Biochemist: Which surface of the rodent KHDC1-like protein does this 68-residue minibinder cover?

The target, possibly one domain of the protein, is: MGAWWTWPENFDAPLVFYLTEEQEKVIFGQGDAFLPCIEKHSHTLIQLEPWFTATSHTQVTVVGPPKAKQWLRNMVQYLGHQDARCQAQGLEMLQHVRSQPLTKEDLAFSFIACPDTVLLLS

The starting binder is: SSRAEFLRMLRKEALKEYLELKKIFKSENISEEVKEELSEILKEILEKIQELFEEEEKAEEEEEEEEQ

Modelled complex:
Amino acid sequence: MGAWWTWPENFDAPLVFYLTEEQEKVIFGQGDAFLPCIEKHSHTLIQLEPWFTATSHTQVTVVGPPKAKQWLRNMVQYLGHQDARCQAQGLEMLQHVRSQPLTKEDLAFSFIACPDTVLLLS
Amino acid sequence: SSRAEFLRMLRKEALKEYLELKKIFKSENISEEVKEELSEILKEILEKIQELFEEEEKAEEEEEEEEQ
Repeated sequence: MGAWWTWPENFDAPLVFYLTEEQEKVIFGQGDAFLPCIEKHSHTLIQLEPWFTATSHTQVTVVGPPKAKQWLRNMVQYLGHQDARCQAQGLEMLQHVRSQPLTKEDLAFSFIACPDTVLLLS
Repeated sequence: SSRAEFLRMLRKEALKEYLELKKIFKSENISEEVKEELSEILKEILEKIQELFEEEEKAEEEEEEEEQ
């Protein structure tokens, strides 16, 4: 998804979610060191802002193509899941987006519920 | 590079401004005239964000070429 920011509609419906300090460190690293590469690889812009009601929480706002936002939401949901297999899937997604750009094939998957059939069978 | 990092900072500030004004734009408490004005401002900020993206990519390309 080359120049996604040239399409104004990709800024219209921001995805908003909240992270604890620990979750932010897991996803974005110490001092948010991985934020730029995650933005670049996920085809999004990500705003991190202190959340008013909890000083140890961060409000995350994501703009970008709908499928890119959905992919990031799924990753965060898997990382925070109670099931260890879901957590492992979320970690694989995180390591992937930290190291390489998401492809059209990555973004085309319908991951929302539990795209891994192993999770569905357990 | 320090130039690409500086441009990224400017882009993030512009995005923050865009998102704050977008919240106001979606408010039900503003007149149609104010909505029209906010719409033009949002468009200008978005154009600035787009320009900063282009400049950031150009700065990164220049840094790579200078290693030759």

Structural biologist: Two binder helices cover a largely hydrophobic patch formed by the target's Trp4, Trp5, Pro8, Phe11, Pro14 and Leu45, bordered by its charged Asp12, Glu39 and Lys40. All structures and outcomes here are computed predictions, and none has been confirmed by experiment. Each variant is compared with the baseline, the best design so far.

Biochemist: What do Leu15→Tyr, Lys16→Asn and Lys26→Arg do together in the binder's first helix?

Structural biologist: The original residues touch the target's Leu45, Gln47 and Asp12 backbone, respectively. Predicted binding is weaker. Tyr15 additionally reaches target Phe11 and Val63, and Asn16 hydrogen-bonds to Gln47, but Arg26 has no lasting partner. The binder's Tyr18 and Leu19 also lose packing, so the new contacts may come at their neighbours' expense.

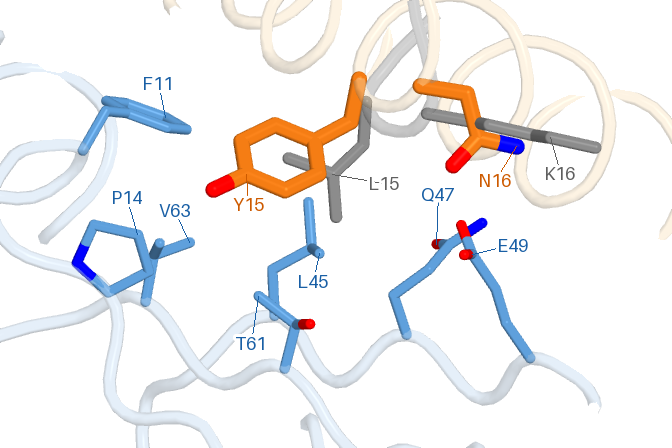
Binder substitutions Leu15→Tyr and Lys16→Asn near target Phe11, Leu45, Gln47 and Val63, with old side chains gray, new ones orange and target residues blue. Throughout, dashed lines are the polar contacts of just the one model drawn; a bond that most other predictions lack is treated as absent in the text.

Biochemist: And Lys22→His alone?

Structural biologist: Lys22, on the first helix, forms a salt bridge with target Asp12. The substitution is expected to enhance affinity, and it joins the baseline. His22 hydrogen-bonds to the backbone of Asp12 and rests against target Pro14. A compact polar ring may suit this spot better than a flexible charged chain.

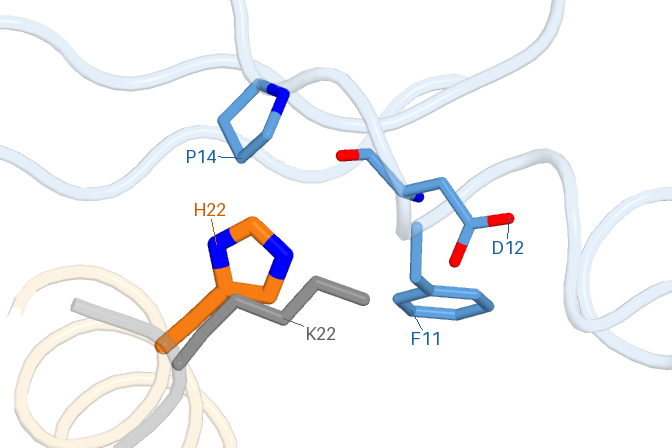
Lys22→His beside target Phe11, Asp12 and Pro14.

Biochemist: What about Gln50→Ser on the second helix?

Structural biologist: Gln50 lies against target Trp5 and hydrogen-bonds to its backbone. Predicted binding is much weaker, and the binder cannot be placed reliably. Serine is probably too short to supply either interaction.

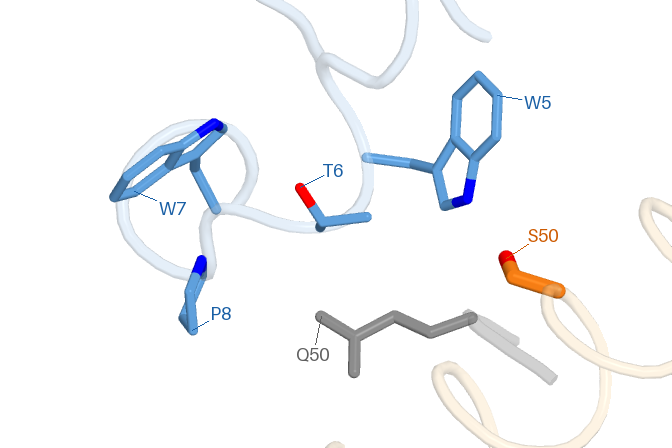
Gln50→Ser laid onto the baseline pose, with target Trp5, Thr6, Trp7 and Pro8.

Biochemist: How does His22→Phe compare?

Structural biologist: His22 has that backbone bond to target Asp12 and the contact with Pro14. Expected affinity is about the same, so histidine stays. Phenylalanine leans on both residues without the hydrogen bond, suggesting that ring packing is what the two side chains usefully share.

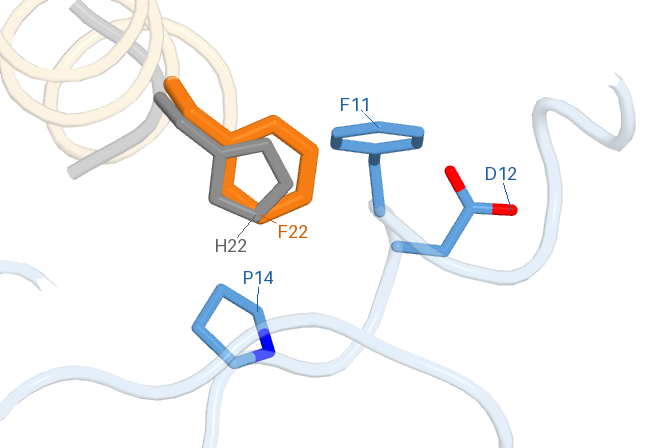
His22→Phe with target Phe11, Asp12 and Pro14.

Biochemist: What happens with Arg11→Glu, Leu19→Thr and Leu46→Phe?

Structural biologist: On the first helix, Arg11 touches target Leu45, and Leu19 sits among target Pro14, Gln47 and Thr61. On the second, Leu46 meets target Pro8 and Phe11. The combination is predicted to diminish binding. Phe46 adds contacts with target Thr6 and Trp7, but Glu11 only grazes Leu45 and Thr19 loses the leucine's partners. Lost packing along the first helix may contribute, though no substitution is isolated here.

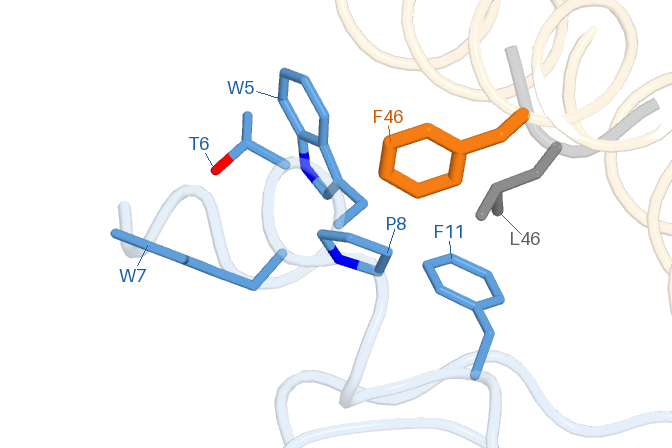
Leu46→Phe among target Trp5, Thr6, Trp7, Pro8 and Phe11.

Biochemist: What does the charge reversal Lys26→Glu do?

Structural biologist: In this baseline, Lys26 only brushes target Asp12. Predicted binding is essentially unchanged, and lysine stays. Glu26 makes no persistent contact, which fits a position at the edge of the interface.

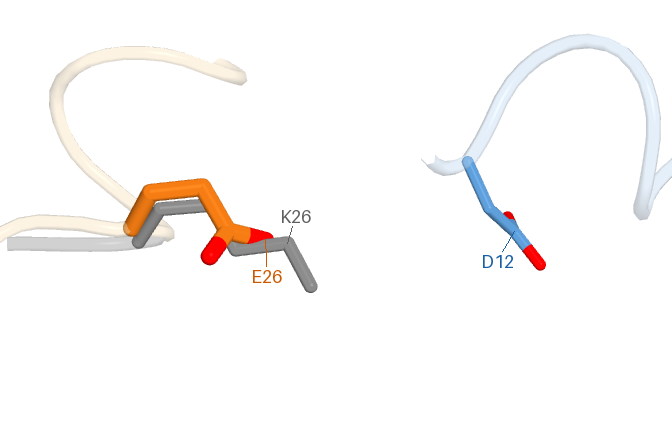
Lys26→Glu near target Asp12.

Biochemist: And Arg8→Asn, Arg11→Lys and Lys23→Leu, all on the first helix?

Structural biologist: Arg8 touches target Pro36 and pairs with Glu39, Arg11 meets target Leu45, and Lys23 hydrogen-bonds to target Gln59. Expected affinity hardly moves, so the baseline holds. Those contacts largely disappear, but binder Lys12 now engages the target's Glu39, Leu45 and Ile46 backbone, perhaps compensating.

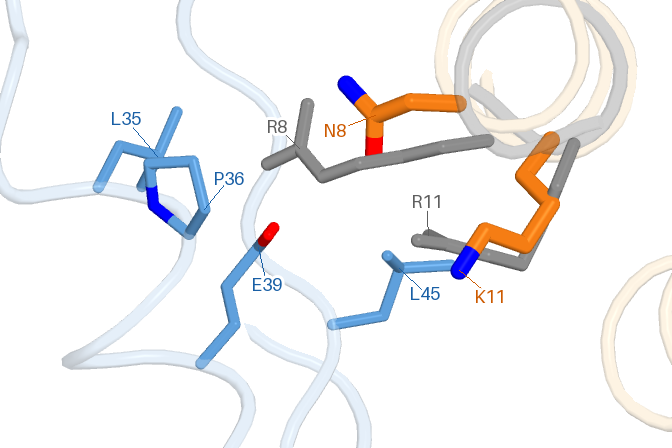
Arg8→Asn and Arg11→Lys with target Leu35, Pro36, Glu39 and Leu45.

Biochemist: How does Glu47→Arg fare?

Structural biologist: Glu47, on the second helix, has no regular partner on the target. Predicted binding stays level, and the substitution is not kept. Arginine finds no partner either, so the charge here seems to matter little.

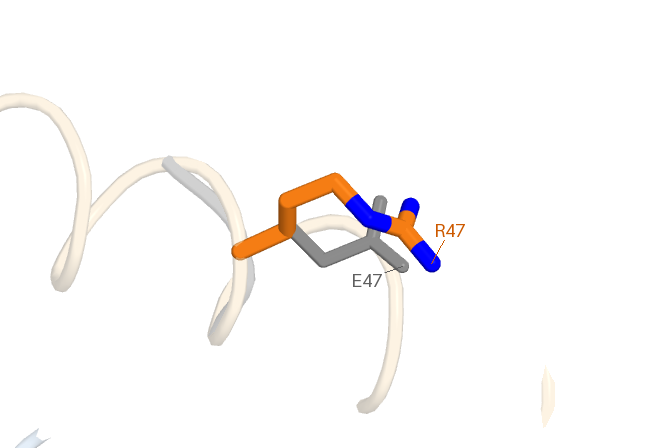
Glu47→Arg, with no target residue close enough to be drawn.

Biochemist: What about Arg8→Tyr, Arg11→Ile and Leu46→Ile?

Structural biologist: Arg8 contacts target Pro36 and Glu39, Arg11 target Leu45, and Leu46 target Pro8 and Phe11. This variant is expected to reduce affinity sharply. No dependable arrangement of the complex emerges, so contacts cannot tell us which substitution is responsible.

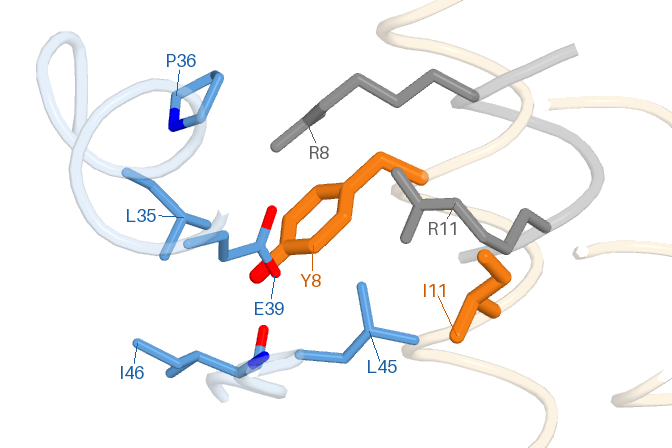
Arg8→Tyr and Arg11→Ile laid onto the baseline pose, with target Pro36, Glu39 and Leu45.

Biochemist: And Lys12→Arg, Tyr18→Trp and Leu19→Val in the first helix?

Structural biologist: Lys12 skims target Leu35, Glu39 and Ile46, Tyr18 rests on target Phe11, and Leu19 meets target Pro14, Gln47 and Thr61. Predicted binding is far weaker, and the binder's placement is uncertain. Shortening residue 19 may again cost packing, but the bulkier tryptophan or the arginine could also contribute.

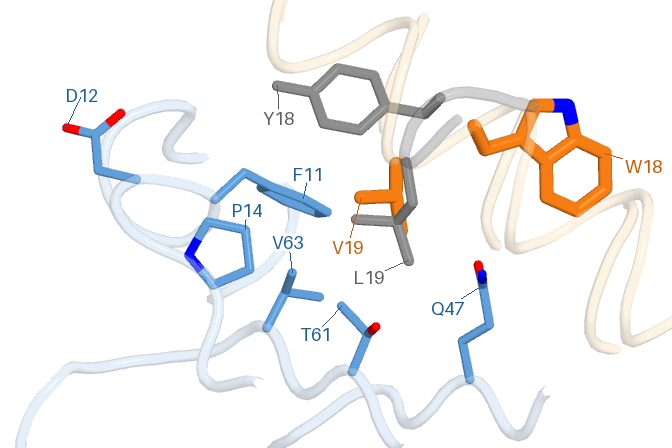
Leu19→Val and Tyr18→Trp near target Phe11, Pro14, Gln47 and Thr61.

Biochemist: What does Leu46→Phe do by itself?

Structural biologist: Leu46 sits against target Pro8 and Phe11. The substitution is predicted to diminish binding greatly, leaving no trustworthy pose. The ring may be too bulky in this setting. It did find room alongside binder Glu11 and Thr19, with a smaller predicted loss, and the contacts do not explain that difference.

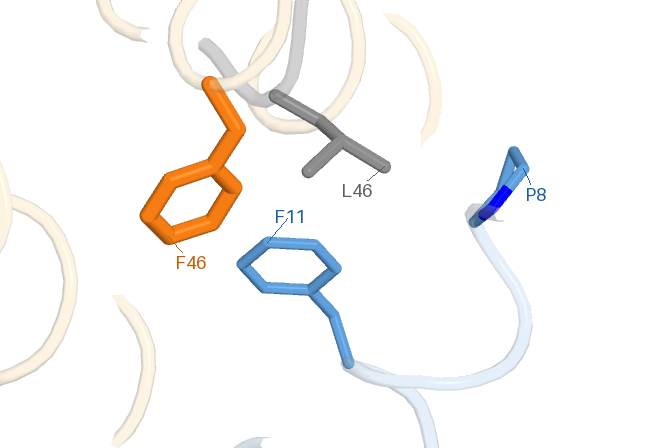
Leu46→Phe laid onto the baseline pose, with target Pro8 and Phe11.

Biochemist: How about Glu20→Leu?

Structural biologist: Glu20, on the first helix, lies near another negative charge, target Glu49. Modelled affinity is much the same, so glutamate stays. Leucine removes the charge but gains no stable contact, suggesting that any repulsion costs little.

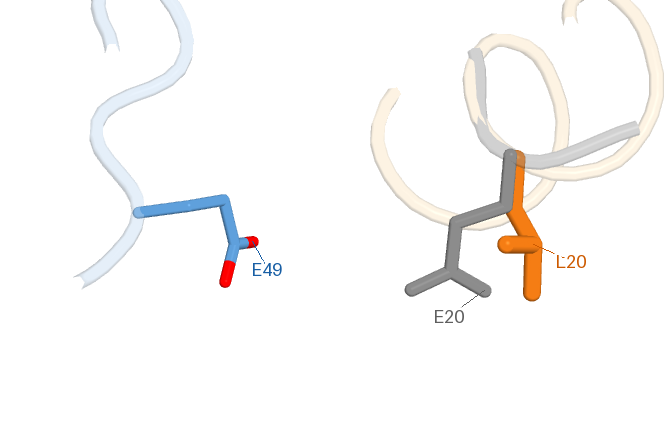
Glu20→Leu near target Glu49.

Biochemist: And Ile24→Met, a turn further along?

Structural biologist: Ile24 makes no sustained contact with the target. Predicted binding is similar, and the baseline stands. Methionine makes none either, probably because the position is too far from the surface.

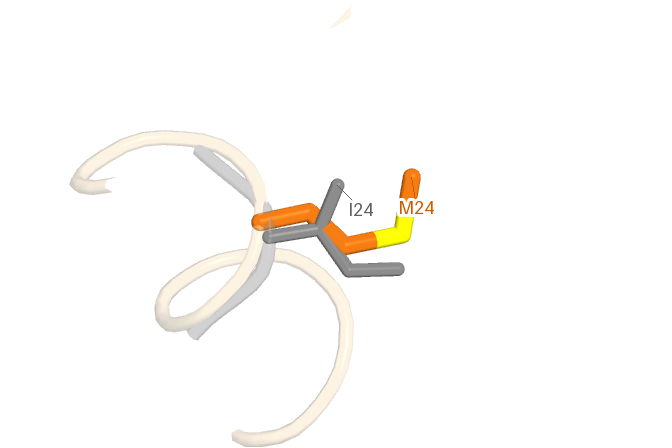
Ile24→Met, with no target residue near enough to show.

Biochemist: What comes of Lys12→His, Leu15→Phe and Leu46→Val?

Structural biologist: Lys12 has only glancing contacts with target Leu35, Glu39 and Ile46. Leu15 touches target Leu45, and Leu46 target Pro8 and Phe11. Predicted binding is stronger, and all three enter the baseline. His12 hydrogen-bonds to target Glu39 and meets Leu45, while Phe15 spreads across the target's Leu45, Ile46, Gln47 and Val63. Val46 keeps the Phe11 contact. Broader coverage of the target's strands plausibly outweighs the loss of binder Arg8's salt bridge and Lys16's packing, though the credit belongs to the set.

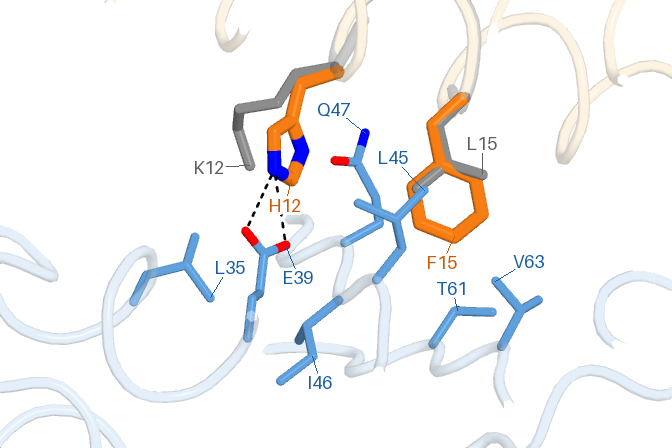
Leu15→Phe and Lys12→His with target Glu39, Leu45, Ile46, Gln47 and Val63.

Biochemist: What about Arg8→Gln, Ile49→Leu and Glu54→His?

Structural biologist: Arg8 now rests on target Pro36. On the second helix, Ile49 touches target Phe11 and Glu54 target Trp5. Expected affinity is about equal, so none is kept. Gln8 scarcely reaches Pro36, Leu49 and His54 retain their partners, and binder Gln50 gains a hydrogen bond to the backbone of target Thr6. Small gains and losses may cancel.

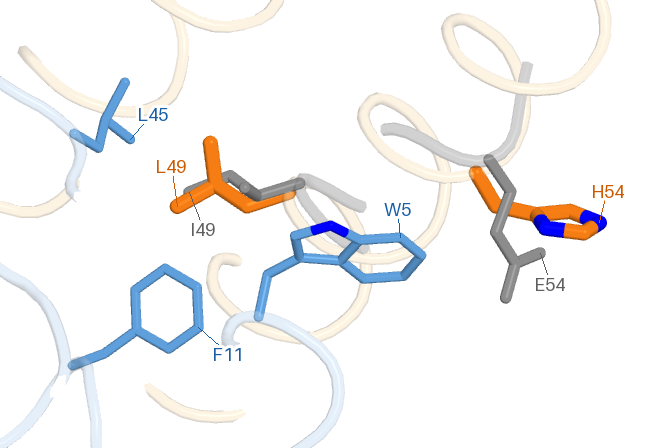
Ile49→Leu and Glu54→His with target Trp5, Phe11 and Leu45.

Biochemist: What does Arg11→Ile do by itself?

Structural biologist: Arg11 lies against target Leu45. The substitution is predicted to boost binding and is carried forward. Ile11 keeps that contact, while binder Arg8 leaves target Pro36, regains its salt bridge with Glu39 and touches Lys40 despite their like charges. A compact hydrophobic side chain may suit Leu45 better. Ile11 also appears in the earlier variant with Tyr8 and Ile46, so that large predicted loss probably reflects those companions or the different baseline.

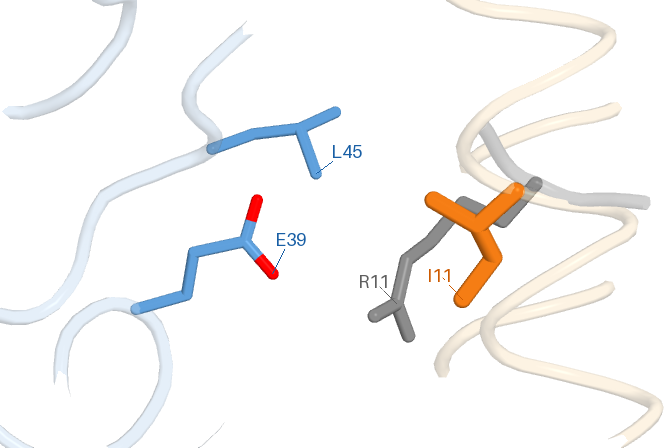
Arg11→Ile beside target Glu39 and Leu45.

Biochemist: And Lys16→Tyr, Glu54→Val and Glu60→Asp?

Structural biologist: Lys16 lightly brushes target Gln47 and Glu49, Glu54 touches target Trp5, and Glu60, on the second helix, forms a salt bridge with target Lys40. Predicted binding shows no clear change, so the baseline remains. Tyr16 settles against Gln47, and Val54 and Asp60 preserve the existing contacts, which may be why little shifts.

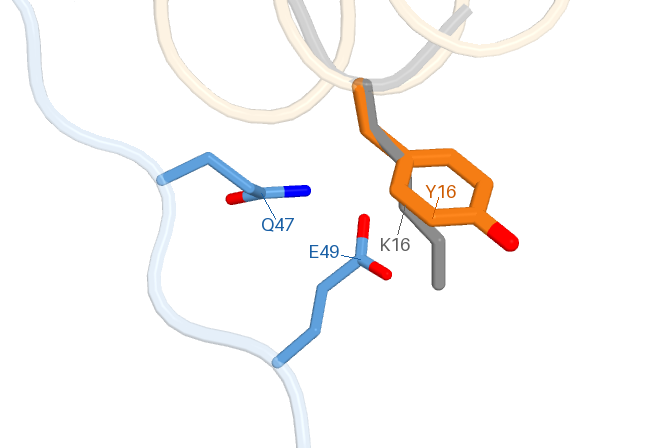
Lys16→Tyr near target Gln47 and Glu49.

Biochemist: Which design comes out best overall?

Structural biologist: The one carrying Arg11→Ile, Lys12→His, Leu15→Phe, Lys22→His and Leu46→Val. Its predicted binding is far stronger than the starting design's, and its interface is modelled with confidence.

Its sequence is: SSRAEFLRMLIHEAFKEYLELHKIFKSENISEEVKEELSEILKEIVEKIQELFEEEEKAEEEEEEEEQ

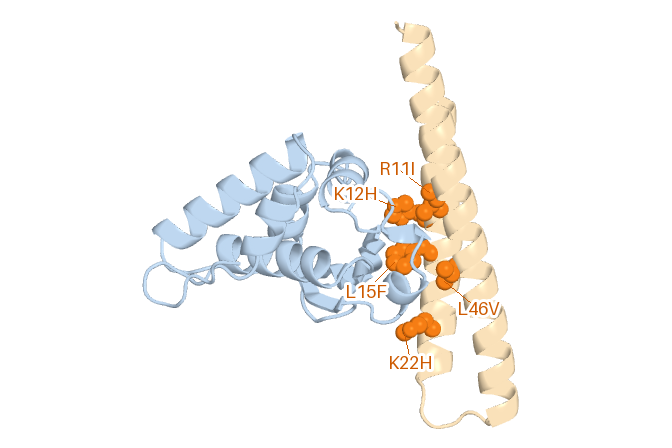
The whole final complex, with the target pale blue, the binder pale orange and side chains that differ from the start as orange spheres.

Biochemist: So what does this target want from a binder?

Structural biologist: The predictions favor hydrophobic coverage with well-placed hydrogen bonds. On the binder's first helix, that means compact, nonpolar Ile11 against target Leu45, and a ring at position 22, histidine or phenylalanine, beside target Pro14. They also favor His12 bonding to target Glu39, Phe15 across the strands and small Val46 by target Pro8 and Phe11, though only as a group.

The favored design keeps Tyr18 and Ile49 around target Phe11, and Leu19 among target Pro14, Gln47 and Thr61. Its Gln50 is long enough to bond to the backbone of target Trp5. Its aromatic Phe53, never substituted, covers target Trp4, Trp5 and Leu45, and either acidic residue at binder position 60 pairs with target Lys40.

The predictions argue most clearly against serine at binder position 50 and phenylalanine at 46. Shorter side chains at 19 and tyrosine at 15 also look risky, on evidence from combined substitutions alone. The changes at peripheral positions 20, 24, 26 and 47 offer no clear predicted gain.